Our target was a galectin-9-like protein from Laurasiatheria: MAQASYTNPVVSITGIIQGGLQVGHKITITGTVRPSGGNRFAVNFQTGYNDNDIAFHFNPRFEEGGYVVCNTKQKGSWGPEERMIQFPFQRGSSFELCFHVKSSEFKVTVNGKPFMEYAHRVPFNPVDTICITGIVKLSSIKFQI

We started from this 63-residue minibinder: MIEIKREDIRVEKDENGNVTLYYKKDGIEYKMKGEPVKKKEGKTVYRFKSKKLPFYFEVNLED

Predicted starting complex, target first:
Amino acid sequence: MAQASYTNPVVSITGIIQGGLQVGHKITITGTVRPSGGNRFAVNFQTGYNDNDIAFHFNPRFEEGGYVVCNTKQKGSWGPEERMIQFPFQRGSSFELCFHVKSSEFKVTVNGKPFMEYAHRVPFNPVDTICITGIVKLSSIKFQI
Amino acid sequence: MIEIKREDIRVEKDENGNVTLYYKKDGIEYKMKGEPVKKKEGKTVYRFKSKKLPFYFEVNLED
Repeated sequence: MAQASYTNPVVSITGIIQGGLQVGHKITITGTVRPSGGNRFAVNFQTGYNDNDIAFHFNPRFEEGGYVVCNTKQKGSWGPEERMIQFPFQRGSSFELCFHVKSSEFKVTVNGKPFMEYAHRVPFNPVDTICITGIVKLSSIKFQI
Repeated sequence: MIEIKREDIRVEKDENGNVTLYYKKDGIEYKMKGEPVKKKEGKTVYRFKSKKLPFYFEVNLED
């Protein structure tokens, strides 16, 4: 029984948001930023398993002093970027990242502190999938109503 | 509330290239055979489904 175990795979979880996103939903992601192996991680709130329709792409970049890029992808095409130069993440450090679905925006907190708001560019109710990629060692994903 | 912890997920690849995901929740272990899925940029991920779960996993083992 020769096996290889994988401790830090990229994980998408499709269908975890049954019935789609709704106002009042709260998604909490805990993990640790890897000290090496790249410069970026992302959390996608998307429809289905392909990357063509992403309502909210949240993308911390450990580049140029650190910044976060947020965007929306519709039928494979990105919209205009929103950039945050305030950077609450550190390589090698644990984080708690929470997304609250409000009627007009996603509210994002990092380590319990307000970080940013992202106005909805597309309907959020089709979102059923959370995808986490990049330099993150995932600890948990928690979905609350 | 649904909470999925990384420690509850184990992914194994055998010598023949078969990929299996084990998911533990509330004392129950779900064993799922991976099906390769080709992504848009030529990347291959493995999809894991169970009739007993209302969601499924996709895992990229090429990292």

Every structure and outcome here reflects a computer model's prediction of the interface, not a laboratory measurement.

## Variant 1: Positions 5, 6 and 59

We began with Lys5Gln/Arg6Tyr/Val59Gly. The binder's Lys5 only grazed the target, while its Arg6 hydrogen-bonded to the backbone of target Thr7 and its Val59 rested on target Pro9. In predicted binding, these substitutions left the binder about on par with the starting design, which remained the running best.

The new tyrosine kept a backbone bond to target Ser139 and reached target Ile13, but the Thr7 bond and Pro9 packing disappeared. Gains and losses may have cancelled.

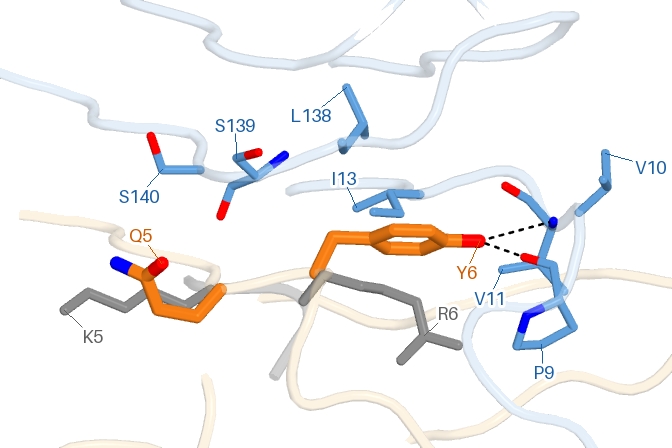
Arg6Tyr and Lys5Gln near target Ile13, Leu138 and Ser139, with old side chains gray, new ones orange and target residues blue. The close-ups each come from a single predicted structure, whose polar contacts are dashed; only those that persist from model to model count as bonds in the text.

## Variant 2: Positions 3 and 61

Next came Glu3Ser/Leu61Met. The glutamate had lain against target Lys142, and the leucine against target Tyr6. The result was predicted to be a far looser binder than the running best.

It could not be placed reliably on the target. Removing an acid beside a lysine may have hurt, but either substitution could have contributed.

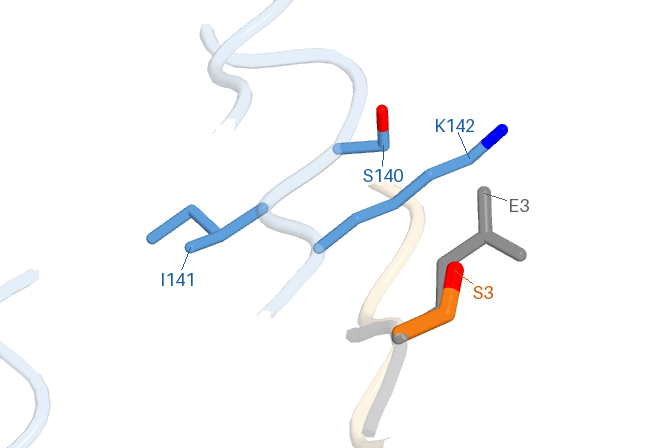
Glu3Ser with target Ser140, Ile141 and Lys142.

## Variant 3: Position 40

Lys40Asn replaced a lysine that just brushed target Asn52. With this substitution, predicted engagement with the target was roughly preserved, and the running best stood.

The asparagine hydrogen-bonded to Asn52, while binder Val37 gained contact with target Tyr49 and binder Tyr56 lost it. A new hydrogen bond may buy little when both partners can bond to water instead.

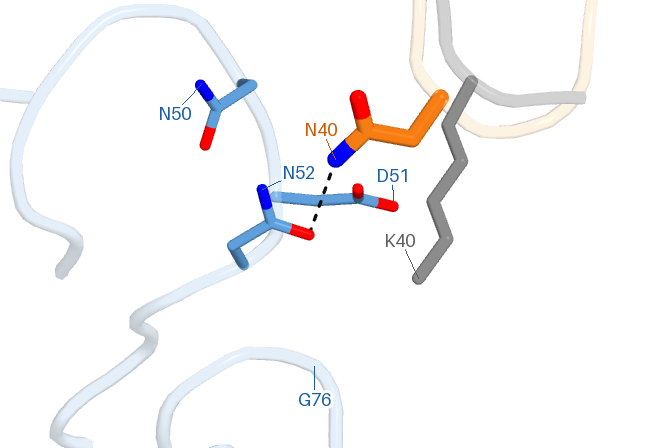
Lys40Asn with target Asn50, Asp51 and Asn52.

## Variant 4: Position 13

Lys13Tyr changed a residue in the binder's second strand whose backbone paired with target Ala4. Introducing it kept predicted affinity about level, and it was not carried forward.

The tyrosine found no lasting contact, and binder Glu12 let go of target Gln3, while binder Arg6 gained packing against target Val11. The lost contacts were perhaps minor, or compensated.

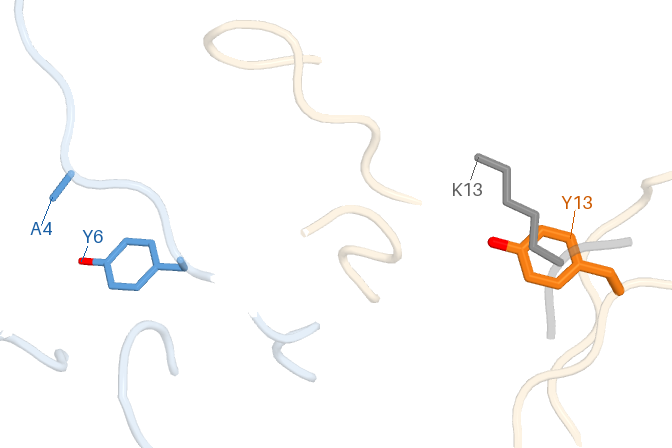
Lys13Tyr with target Ala4 and Tyr6.

## Variant 5: Position 3

Glu3Ile replaced the first-strand glutamate lying against target Lys142. Given this substitution, the binder was expected to bind worse than the running best.

No dependable bound structure emerged. Isoleucine generally suits strands, so the likelier cost was losing the negative charge beside Lys142, which would also fit the earlier serine variant.

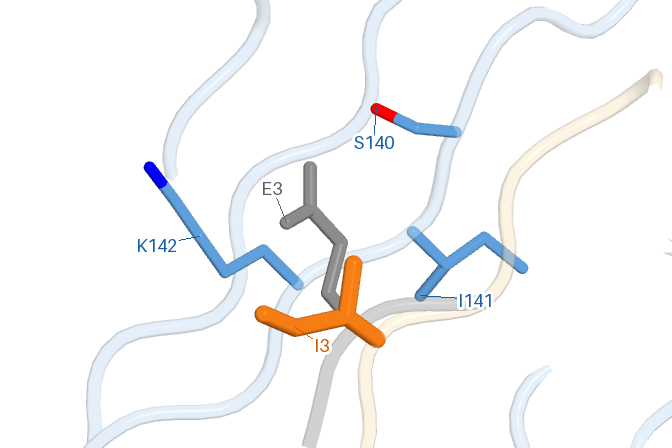
Glu3Ile, overlaid on the earlier design's pose, with target Ser140, Ile141 and Lys142.

## Variant 6: Positions 2, 54 and 58

Then came Ile2Leu/Pro54Ser/Glu58Leu. The isoleucine had touched target Ile16, the proline had skimmed target Gly15 and Gln18, and the glutamate had leaned on target Tyr49. The substitutions rendered the modelled binder about as potent as the running best, and were not kept.

Both leucines preserved the old packing and backbone bonds, and the serine stayed at the margin. That suggested position 58 could do without a charge.

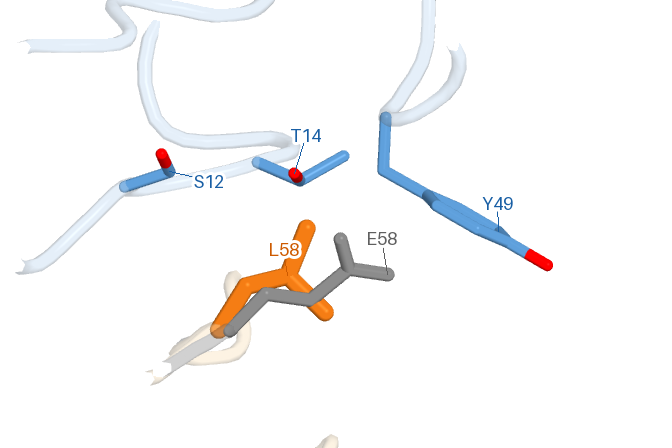
Glu58Leu with target Ser12, Thr14 and Tyr49.

## Variant 7: Position 56

Tyr56Val altered the binder's seventh strand, where the tyrosine paired with the backbone of target Thr14 and lay against that residue and target Tyr49. For binding, the prediction made this variant superior, and it became the running best.

Valine retained the backbone bond and the Tyr49 contact. Elsewhere, binder Ile2 reached target Gln18 and binder Lys40 bonded to target Asn52. Valine branches at its beta carbon and favors extended backbones, so it may have steadied the strand pairing.

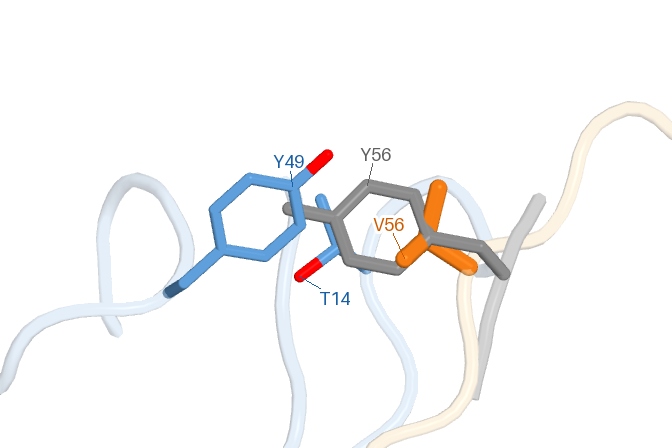
Tyr56Val with target Thr14 and Tyr49.

## Variant 8: Positions 54 and 58

On that background came Pro54Met/Glu58Thr. The proline now touched target Gln18, while the glutamate contacted target Tyr49 and made backbone bonds with target Val11 and Ser12. The resulting binder was computed to be much looser than the running best.

Its placement was too uncertain for contacts to explain the drop, and this pair alone could not apportion the blame.

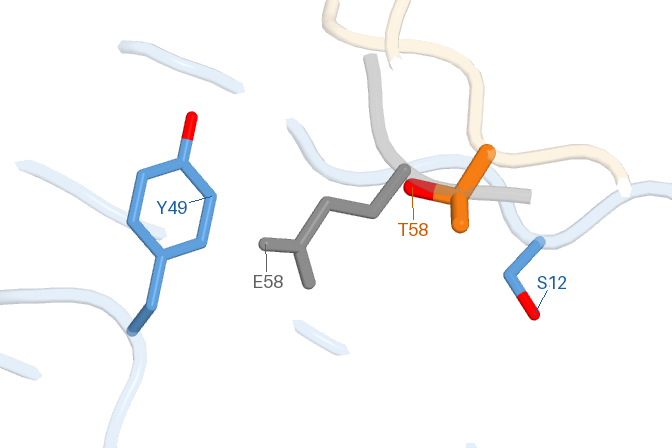
Glu58Thr with target Ser12 and Tyr49.

## Variant 9: Positions 14 and 49

Asp14Glu/Lys49Glu changed two peripheral residues. The aspartate had scarcely reached target Ala2 and Gln3, and the lysine had grazed target Tyr49. Once the binder took on the pair, its predicted engagement was enhanced, making it the running best.

Binder Glu14 settled against target Met1 and Gln3, whereas binder Glu49 made no consistent contact. The longer side chain at 14 plausibly helped, though an indirect effect of the charge reversal at 49 remained possible.

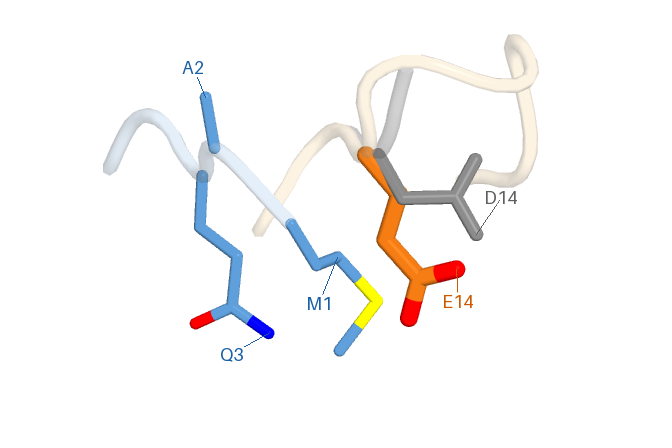
Asp14Glu with target Met1, Ala2 and Gln3.

## Variant 10: Positions 2 and 11

Ile2Val/Val11Ala shortened two hydrophobic side chains. The isoleucine had nestled among target Ile16, Gln18 and Phe143, and the valine against target Pro9. Introducing the pair sharply lowered predicted affinity relative to the running best.

Both positions kept their backbone hydrogen bonds but lost their packing. Strand pairing apparently needed support from nonpolar side chains, although the two losses were not tested separately.

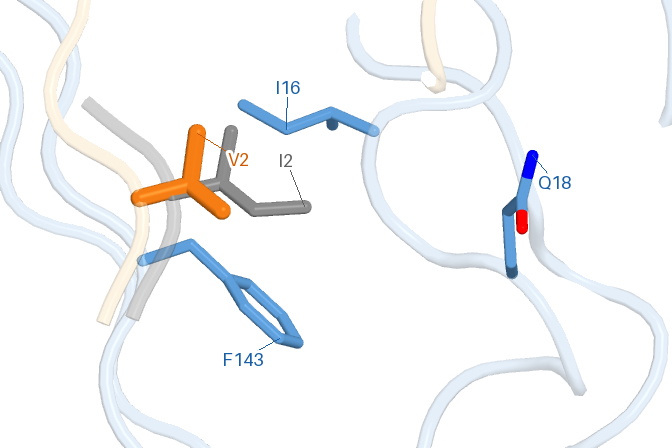
Ile2Val with target Ile16, Gln18 and Phe143.

## Variant 11: Position 58

Glu58Thr now appeared alone, replacing the glutamate that touched target Tyr49 and paired with target Val11 and Ser12. Given this change, the binder was predicted to bind worse than the running best.

Threonine kept only the backbone bond to Ser12. Since leucine had reached Tyr49 in a variant that held level, reach probably mattered more here than charge.

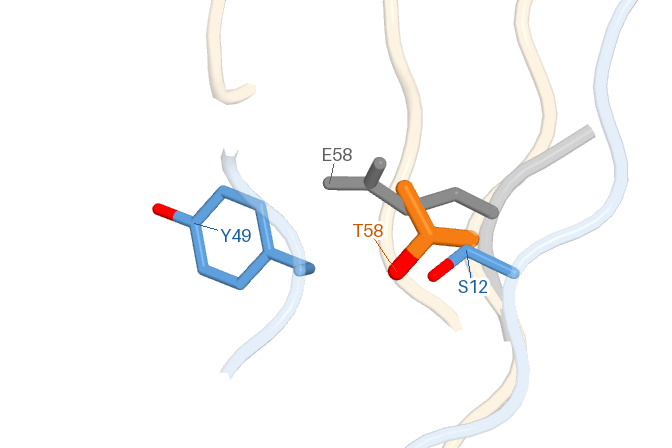
Glu58Thr beside target Ser12 and Tyr49.

## Variant 12: Positions 15, 54 and 55

Glu15Tyr/Pro54Thr/Phe55Thr involved a loop and the seventh strand. The glutamate had bonded through its backbone to target Ala2, the proline had made only glancing contacts, and the phenylalanine had covered target Ile13, Gly15 and Ile16. Together they rendered the binder far less potent than the running best in predicted binding.

No trustworthy pose was found. Losing the phenylalanine's hydrophobic cover without a suitable replacement was one possible cause.

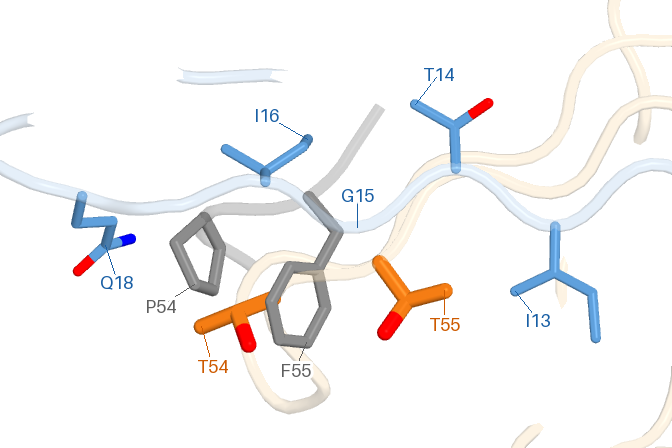
Phe55Thr and Pro54Thr with target Ile13, Gly15, Ile16 and Gln18.

## Variant 13: Position 54

Pro54Met was then tried by itself, at a proline that lightly touched target Thr14, Gly15 and Gln18. In terms of predicted binding, it made the binder far inferior to the running best.

The bound arrangement was again uncertain, so contacts offered no explanation. Serine had been tolerated here alongside other substitutions, so the trouble may have been fitting a longer side chain into these surroundings.

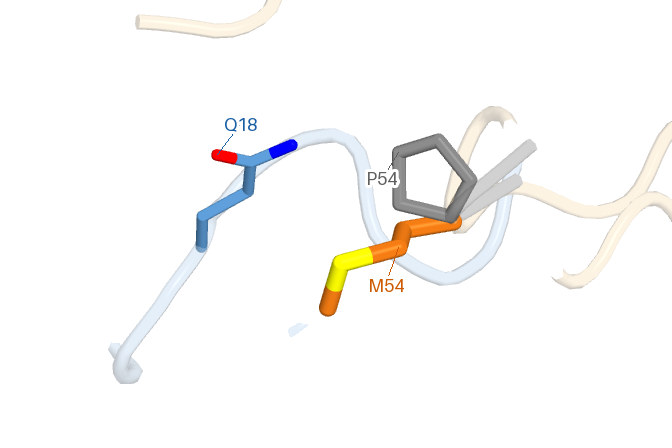
Pro54Met, overlaid on the earlier design's pose, with target Gln18.

## Variant 14: Positions 54, 55 and 62

Next was Pro54Met/Phe55Ser/Glu62Pro. The old proline sat at the interface's edge, the phenylalanine lay over target Ile13, Gly15 and Ile16, and the glutamate had no stable target contact. The result was predicted to be a tighter binder, and became the running best.

Binder Met54 formed a backbone bond with target Ile16 and packed against target Ile17, Phe143 and Ile145. The serine made only slight contact, and binder Pro62 met target Tyr6. Shrinking residue 55 may have made room for methionine to take over the hydrophobic role, though Pro62 could also have contributed. A substitution that was harmful alone had become part of a favorable combination.

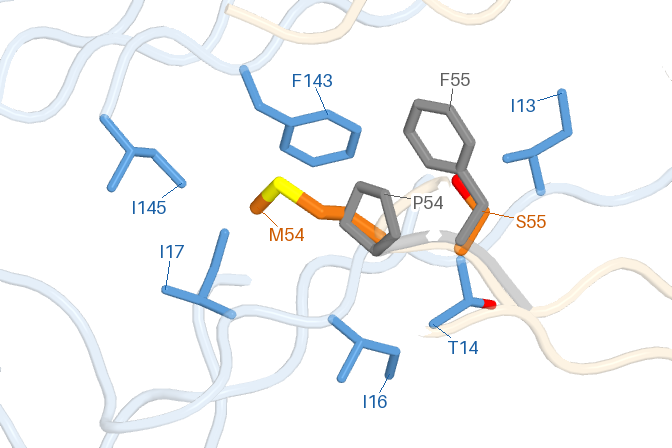
Pro54Met and Phe55Ser, with the old binder overlaid on the new pose, near target Ile16, Ile17, Phe143 and Ile145.

## Variant 15: Positions 7 and 60

Glu7Ala/Asn60Pro replaced a loop glutamate that skimmed target Asn8 and a strand asparagine that skimmed target Val10. With these substitutions, modelled engagement was enhanced, and the variant became the running best.

Alanine remained peripheral, but the proline packed against Val10. Binder Val59 also gained contact with target Pro9, and binder Arg6 bonded to the backbone of target Asn8. Proline may have supplied nonpolar surface and rigidity, although its effect was not isolated.

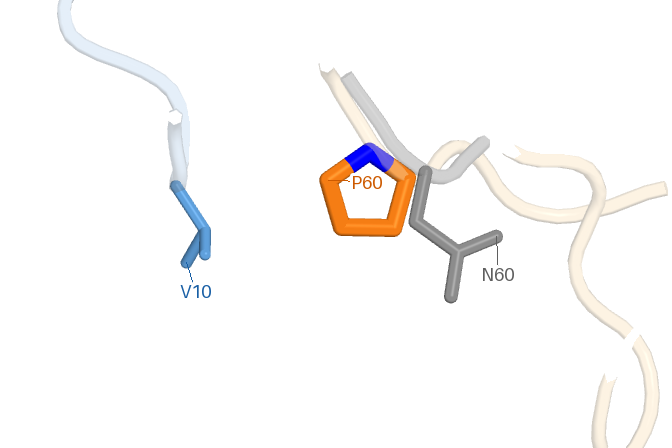
Asn60Pro with target Val10.

## Variant 16: Position 12

Glu12Gln neutralized a second-strand residue resting against target Ala2 and Ser5. Introducing it greatly lowered computed affinity compared with the running best.

Glutamine gained a bond to the backbone of target Ala4 but left Ala2. Binder Lys13 lost its backbone bond to target Gln3, and binder Met54 lost target Ile17. The amide may have disturbed strand pairing, but these shifts hardly explained so large a drop.

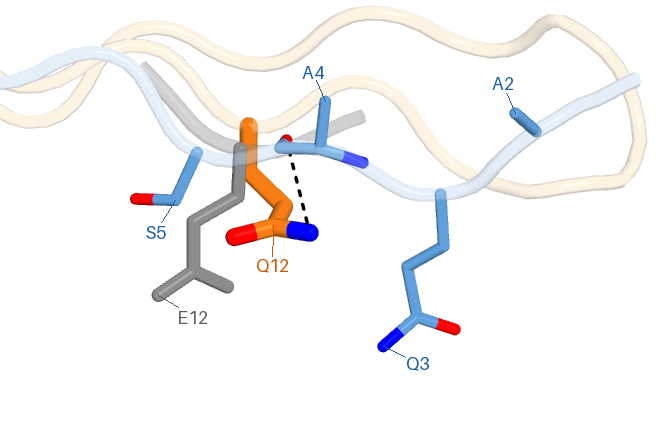
Glu12Gln with target Ala2, Gln3, Ala4 and Ser5.

## Variant 17: Positions 9 and 15

Ile9Leu/Glu15Ile followed. The original isoleucine paired with target Asn8 and packed against target Pro9 and Val11, while the glutamate hydrogen-bonded to target Met1 and Gln3. Given both substitutions, the binder was expected to bind far worse than the running best.

No reliable complex emerged. Altered branching at 9 could have spoiled the fit, and a nonpolar side chain at 15 could not hydrogen-bond to Gln3. Either or both may have mattered.

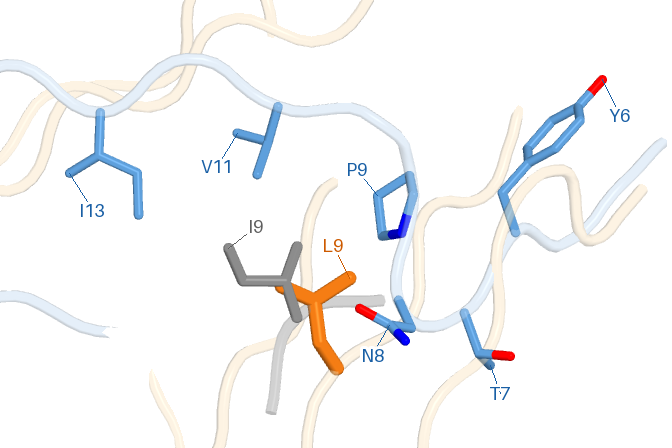
Ile9Leu, overlaid on the earlier design's pose, with target Asn8, Pro9 and Val11.

## The overall best

Variant 15 was the overall best, carrying Glu7Ala/Asp14Glu/Lys49Glu/Pro54Met/Phe55Ser/Tyr56Val/Asn60Pro/Glu62Pro. Its interface was confidently modelled, and its predicted binding far surpassed that of the start.

Its sequence was: MIEIKRADIRVEKEENGNVTLYYKKDGIEYKMKGEPVKKKEGKTVYRFESKKLMSVFEVPLPD

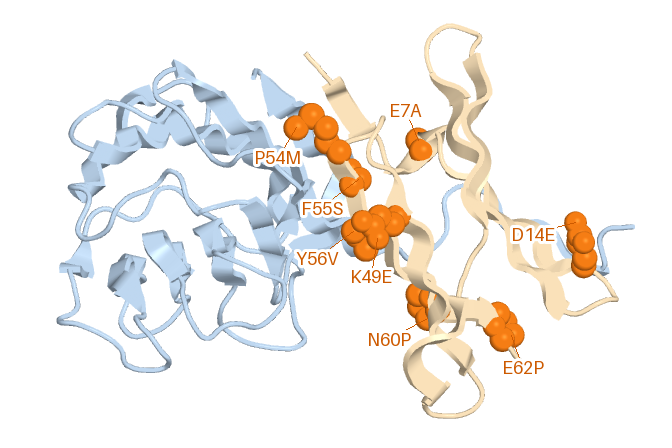
The final complex, with the target pale blue, the binder pale orange and side chains that differ from the start as orange spheres.

So what did this target want? The predictions favored backbone pairing along three stretches. Binder residues 2, 4 and 6 paired with target Phe143, Ile141 and Ser139; binder residues 9, 11, 13 and 15 followed the target's N-terminal segment; and binder residues 54, 56 and 58 paired with target Ile16, Thr14 and Ser12.

Around those bonds, they favored well-fitted hydrophobic side chains. Binder Ile2 and Met54 met target Phe143, while binder Ile9, Phe57, Val59 and Pro60 covered target Pro9, Val10, Val11 and Ile13. Binder Leu61 and Pro62 lay against target Tyr6, and valine was preferred to tyrosine at binder position 56. The predictions also favored glutamate at binder positions 3 and 12, possibly at 14 and 15, and more reach than threonine offered at 58.

They disfavored trimming binder positions 2 and 11 together, changing 9 and 15 together to leucine and isoleucine, removing the charge at 3 or 12, and introducing Met54 without its accompanying substitutions.